User: The target is a putative pre-16S rRNA nuclease from a Gammaproteobacteria bacterium.

Target sequence: MKQPAGGAPRGTLLAFDYGSRRIGVAVGELSPPTASAFATIGARNGQPQWEQLDQLIEEWRPVALIVGIPHHADGSESPVGAAAREFGAALEQHYSLPIHFVDESLTSRQADAELREKRKRGMLRRRVRRDDSDRIAARLILESWLARNTEQS

Starting binder: QEARFTPMSDAELRARIEQFADRARRILRRARRRKEEAGEDSDEAEELKGYIQQLKFHFYNILKQFYEYAERQNNEELMELILRLEEKFLDQ

Computed backbone of the complex, before any changes:
């Protein structure tokens, strides 16, 4: 595994909120840390739309990929969490990039709460859709990873 | 929600902003070229139109976060640079 020499980590990151039908995508920078909800890509029968992923990787040339792992309230891995780990393994095999996993037991609820609050304040004029929630969850996953992997001293 | 940040010098922050802007311009140029090549009114051109809007929105959001970093450093010159980059990406 390659570590950046002599300074803060550099490069673009992609983060994913995996689902069997939809995968939320966020994009950000490692240094300084930034995160932005970006897109939702399709999945079918648990298989991601690889052409869409290929386009993302080619466009962004990320230095690492982040995948959220949902767990049950008791900390055990859910079936969706197991599928998310398989997705991460497939990303590593397909792209040969570092894959990092983030425990996201609260991120989906935070994403839904954020969308409801924006609607109440008139910041969203349309009905909240699942694509919106997926993209926000991916951003929260990326923010969570960045908070653990950047240091303020 | 406040994120953790690594302190950066003004020179480092400027270098990252310029590197980001160069990449953003290349990505937008490539996407626009693909849209032109796909042909007017094609399904692919409509998808690329939406993709280009998503790219612009994303680049705007990242530049806004860079602006916050420049503001913390009281670097008005860099703040002005970021605002000009925002206009350039939104106008293209």
């Amino acid at each position: 595994m390659k570590q950046p020499a002599g300074g803060a980590p550099r490069g673009t990151l992609l983060a994913f909120d995996y689902g069997s039908r939809r995968i939320g995508v966020a994009v950000g920078e490692l240094s300084p840390p930034t995160a932005s909800a970006f897109a939702t890509i399709g999945a079918r029968n648990g298989q991601p739309q690889w052409e869409q992923l290929d386009q993302l990787i080619e466009e962004w040339r990320p230095v690492a990929l982040i995948v959220g792992i949902p767990h049950h309230a008791d900390g055990s891995e859910s079936p969706v969490g197991a599928a998310a780990r398989e997705f991460g393994a497939a990303l590593e095999q397909h792209y040969s990039l570092p894959i990092h996993f983030v425990d996201e037991s609260l991120t989906s609820r935070q994403a839904d709460a954020e969308l409801r609050e924006k609607r109440k304040r008139g910041m969203l004029r349309r009905r909240v859709r699942r694509d919106d929630s997926d993209r926000i969850a991916a951003r929260l996953i990326l923010e969570s990873w960045l908070a653990r992997n950047t240091e303020q001293s | 929600q406040e994120a953790r940040f690594t302190p950066m010098s003004d020179a480092e922050l400027r270098a990252r902003i310029e590197q980001f802007a160069d990449r953003a311009r290349r990505i937008l140029r490539r996407a626009r070229r693909r849209k032109e090549e796909a042909g007017e009114d094609s399904d692919e051109a409509e998808e690329l139109k939406g993709y280009i809007q998503q790219l612009k929105f994303h680049f705007y959001n990242i530049l806004k976060q860079f602006y916050e970093y420049a503001e913390r450093q009281n670097n008005e010159e860099l703040m002005e640079l970021i605002l000009r980059l925002e206009e350039k990406f939104l106008d293209q």

Every structure and binding effect discussed here, however plausible, is predicted rather than measured. What does the replacement Q65A in the binder's second helix do?

Advisor: Q65A underperforms the starting design in silico. Q65 rests against target T34 and hydrogen-bonds to the backbone of target A35. Alanine's side chain cannot form that bond, a possible cause, though the variant's placement is too uncertain to show its contacts.

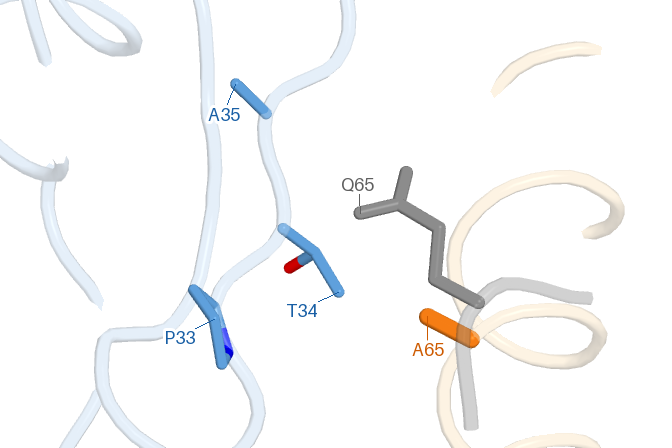
Q65A, with the old side chain in gray, the new one in orange, and target P33, T34 and A35 in blue. Only one of the repeated predictions is pictured each time, with dashes for its possible hydrogen bonds; the discussion ignores those that don't recur across predictions.

User: What about L55N, in the same helix?

Advisor: L55N is computed to be unfavorable. L55 lies against target F38, and with asparagine no reliable binding arrangement emerges. A polar amide probably suits that aromatic ring less well than leucine does.

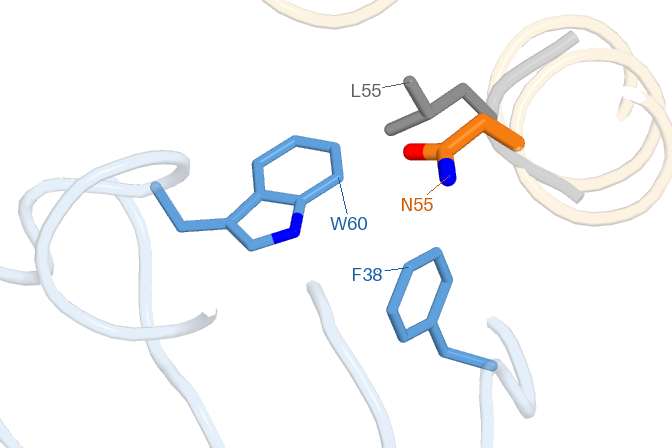
L55N, shown with target F38 and W60.

User: How does F20L in the first helix fare?

Advisor: F20L is computed to be about neutral, so the starting sequence remains the working design. Leucine touches target E29 as phenylalanine does, suggesting that this contact needs no ring. Elsewhere, binder R16 gains a hydrogen bond to target T12, while binder I62 parts from target T34.

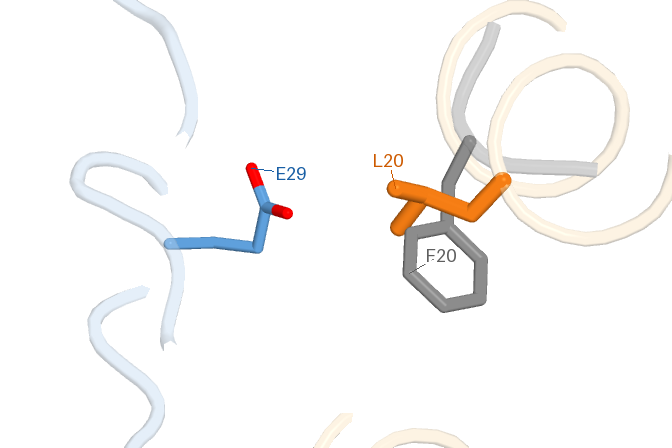
F20L beside target E29.

User: And Q65M?

Advisor: Q65M underperforms badly in silico, and the binder cannot be placed with confidence. Methionine has roughly glutamine's length but lacks the amide that bonds to the target's A35 backbone, so reach alone seems insufficient.

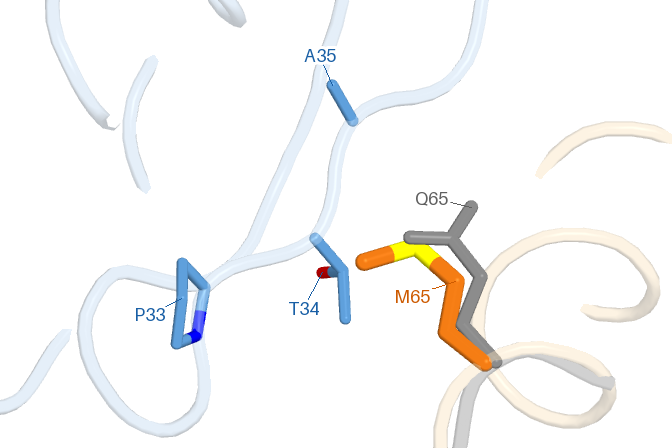
Q65M laid onto the earlier design's pose, with target P33, T34 and A35.

User: What happens with R16L, in the first helix?

Advisor: R16L is computed to be favorable and enters the working design. R16 hydrogen-bonds to the backbone of target S31 but sits near target R10, another positive charge. Leucine nestles against both, so relief from repulsion plausibly outweighs the lost bond. Binder Q54 also gains a hydrogen bond to the backbone of target F38, while binder F5 leaves target P33.

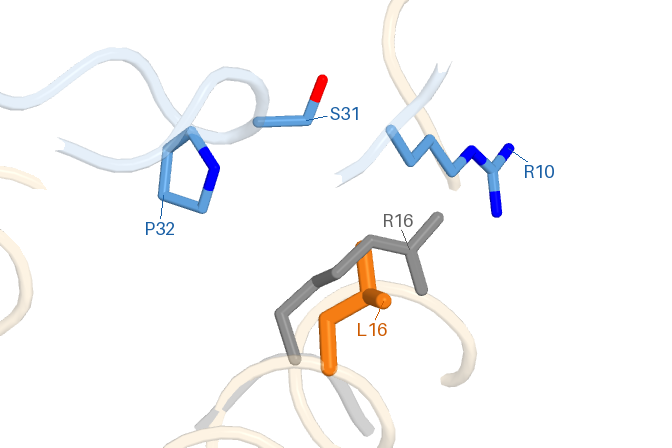
R16L with target R10, S31 and P32.

User: What does M8Y do in the loop before that helix?

Advisor: M8Y outperforms the working design in silico and is kept alongside R16L. Both side chains lean on target S31, and binder H58 loses its hydrogen bond to target S36. These contacts do not explain the gain.

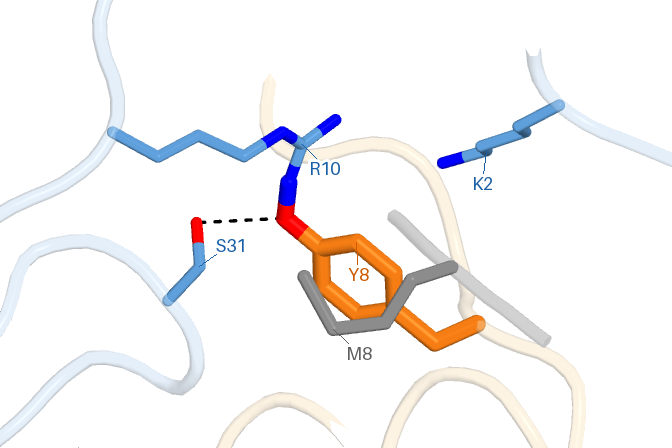
M8Y with target K2, R10 and S31.

User: How about Y51Q, in the second helix?

Advisor: Y51Q is computed to be strongly unfavorable. Y51 lies against target F38 and hydrogen-bonds to target E59, whereas glutamine keeps no lasting contact. Tyrosine's broad ring probably offers F38 a surface that a flexible amide cannot.

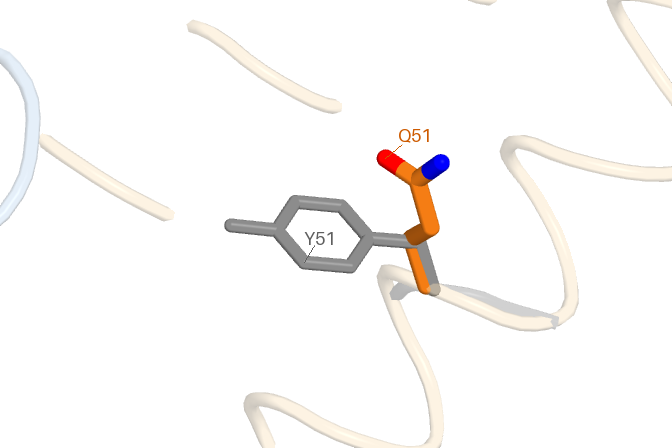
Y51Q, with the old binder laid onto the new pose and no target residue near enough to draw.

User: And F5L, in the N-terminal loop?

Advisor: F5L underperforms in silico. Neither phenylalanine nor leucine touches the target consistently in this background, so the contacts leave the decline unexplained.

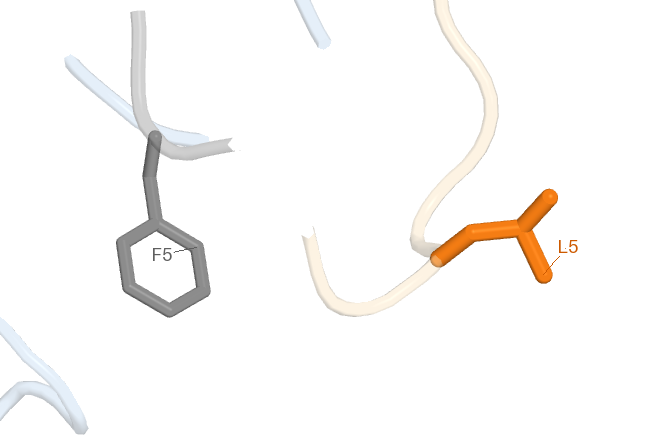
F5L, with the old binder laid onto the new pose and no target residue within drawing range.

User: What does F20H do?

Advisor: This variant is computed to be unfavorable. Histidine keeps the contact with target E29 and adds a hydrogen bond to the target's S31 backbone, but the binder shifts. Binder R23 now meets target W60, and binder H58 hydrogen-bonds to target E29 and S36. In exchange, binder L13 leaves target P32, and binder Y51 and Q54 lose their hydrogen bonds to target E59 and F38. In this background, the losses may outweigh the gains.

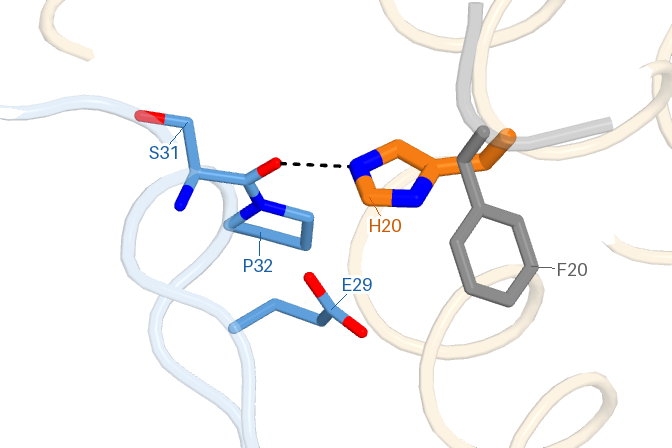
F20H with target E29, S31 and P32.

User: How does Q65M fare now that R16L and M8Y are present?

Advisor: Q65M underperforms this working design in silico too. Methionine settles against target T34 and A35, but glutamine's hydrogen bond to the A35 backbone is gone. Nonpolar contact apparently does not make up for it.

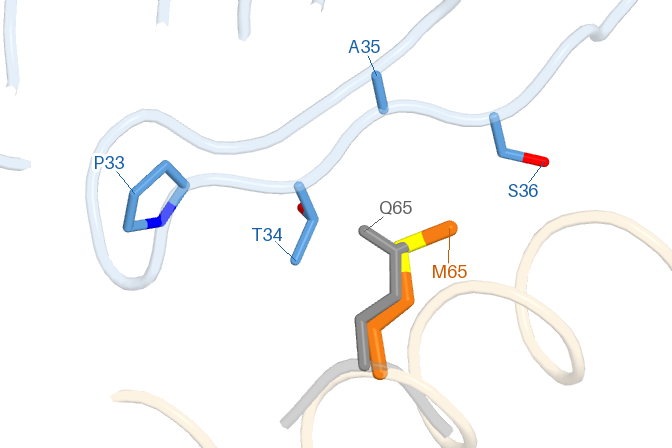
Q65M with target P33, T34, A35 and S36.

User: What about R23K, in the first helix?

Advisor: R23K is computed to be unfavorable. Lysine preserves the positive charge and the hydrogen bonds to target T12 and the target's W60 backbone, and binder H58 regains its bond to target S36. Nothing in these contacts accounts for the drop.

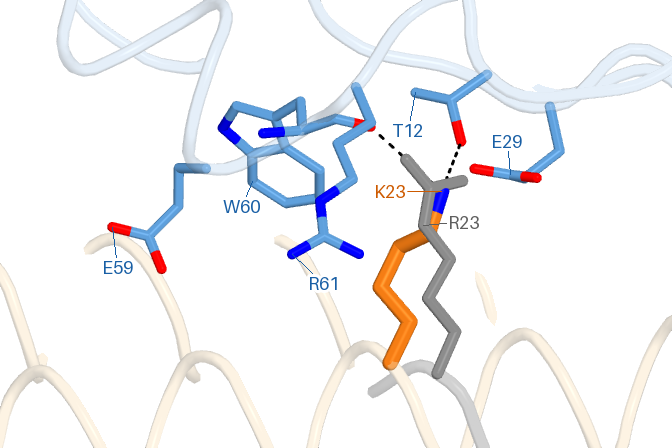
R23K with target T12, E29, E59, W60 and R61.

User: And Q54K, in the second helix?

Advisor: Q54K underperforms by a wide margin in silico. Q54 both presses against target F38 and hydrogen-bonds to its backbone, while lysine only grazes it. The neutral amide seems to fit here better than a longer, charged side chain, even though binder H58 recovers its bond to target S36.

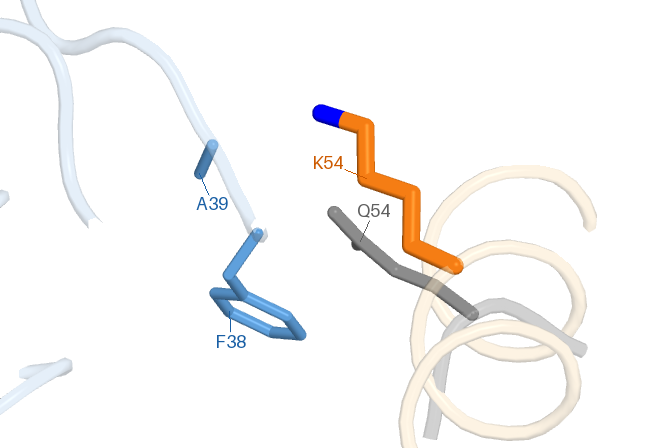
Q54K beside target F38 and A39.

User: What comes of Y51E?

Advisor: Y51E is computed to be highly unfavorable, with no dependable model of the complex. Glutamate removes the ring that meets target F38, as glutamine does. It might also repel target E59, tyrosine's hydrogen-bond partner.

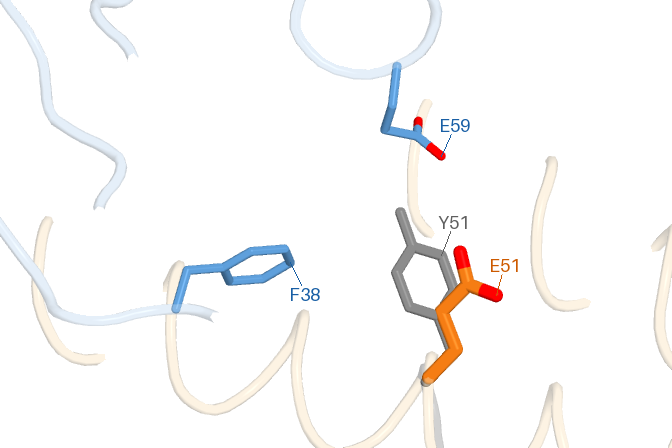
Y51E laid onto the earlier design's pose, with target F38 and E59.

User: What if F20H, R23K and A31L, all in the first helix, come together?

Advisor: The combination outperforms the working design in silico, and all three replacements are carried forward. H20 keeps the contact with target E29 and adds a hydrogen bond to the target's S31 backbone. K23 retains the bond to target T12 but trades the one to target W60 for a salt bridge with E29. L31 just brushes target E59, where alanine has no stable contact.

The binder also shifts. Its R4 reaches target P33, and its R26 bonds to the backbone of target E59, though close to the positive target R61. Binder Y8 and L13 stop resting on target S31 and P32, respectively, and binder Y51 loses its bond to E59. Since F20H and R23K each underperform alone, the replacements may cooperate, but A31L has no separate variant and none can take the credit.

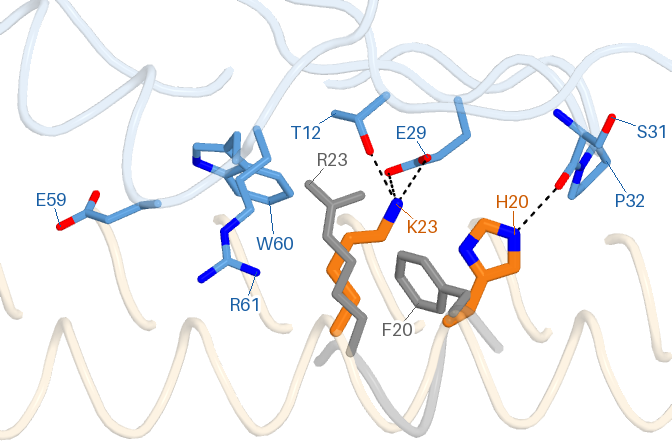
R23K and F20H with target T12, E29, S31, P32, E59, W60 and R61.

User: What does G50I do in the second helix?

Advisor: G50I leaves performance essentially unchanged in silico and is not kept. Neither residue holds a contact with the target. Binder Y8 swaps a hydrogen bond to target S31 for packing against it, binder Y51 bonds to the backbone of target T40, and binder R4 and F5 leave target P33 and P32. These changes may roughly cancel.

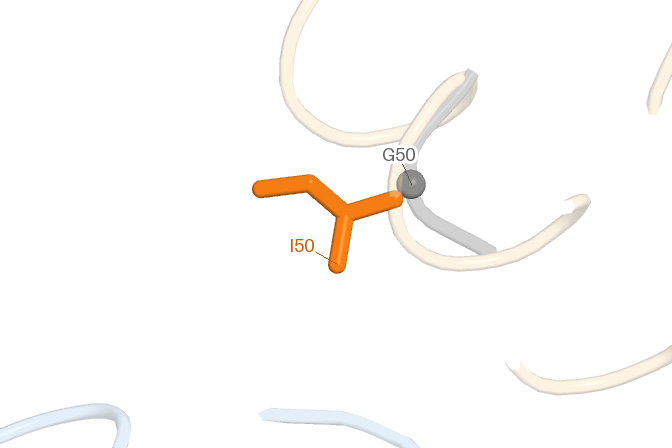
G50I, with no target residue close enough to appear.

User: And Q65M in the present working design?

Advisor: Here Q65M is computed to be very unfavorable, and no trustworthy pose results. Q65 now sits against target P32 and hydrogen-bonds to target T34. Its partners have changed, but its polar amide still appears important.

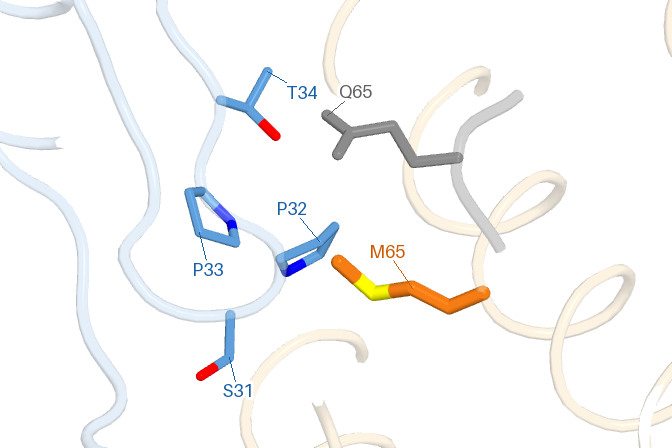
Q65M laid onto the earlier design's pose, with target S31, P32, P33 and T34.

User: Which design comes out best, and what does this target want from a binder?

Advisor: The best design carries M8Y, R16L, F20H, R23K and A31L, and it far outperforms the start in silico, with a confidently predicted interface.

Its sequence: QEARFTPYSDAELRALIEQHADKARRILRRLRRRKEEAGEDSDEAEELKGYIQQLKFHFYNILKQFYEYAERQNNEELMELILRLEEKFLDQ

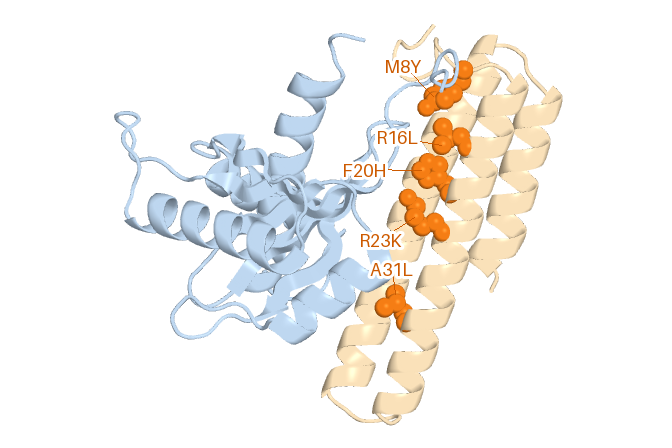
The whole final complex, with the target in pale blue, the binder in pale orange and side chains that differ from the start as orange spheres.

The predictions favor a second helix that combines packing with neutral hydrogen-bonding groups. That means an aromatic residue at binder position 51 and glutamine at 54 against target F38, a hydrophobic residue at 55 by target W60, and glutamine at 65 by target P32 and T34. Binder H58 also lies across the target's strands, bonding to E29 and S36, though no replacement tests it.

Toward the binder's N-terminus, they favor tyrosine at 8 and an uncharged leucine at 16 along the target loop around S31, with phenylalanine retained at 5. Histidine at 20 and lysine at 23 engage target E29, but are favored only in the combination that includes L31.

The predictions argue against a positive charge at binder position 16 near target R10, glutamine or glutamate at 51, lysine at 54, asparagine at 55, and nonpolar replacements that remove the amide at 65.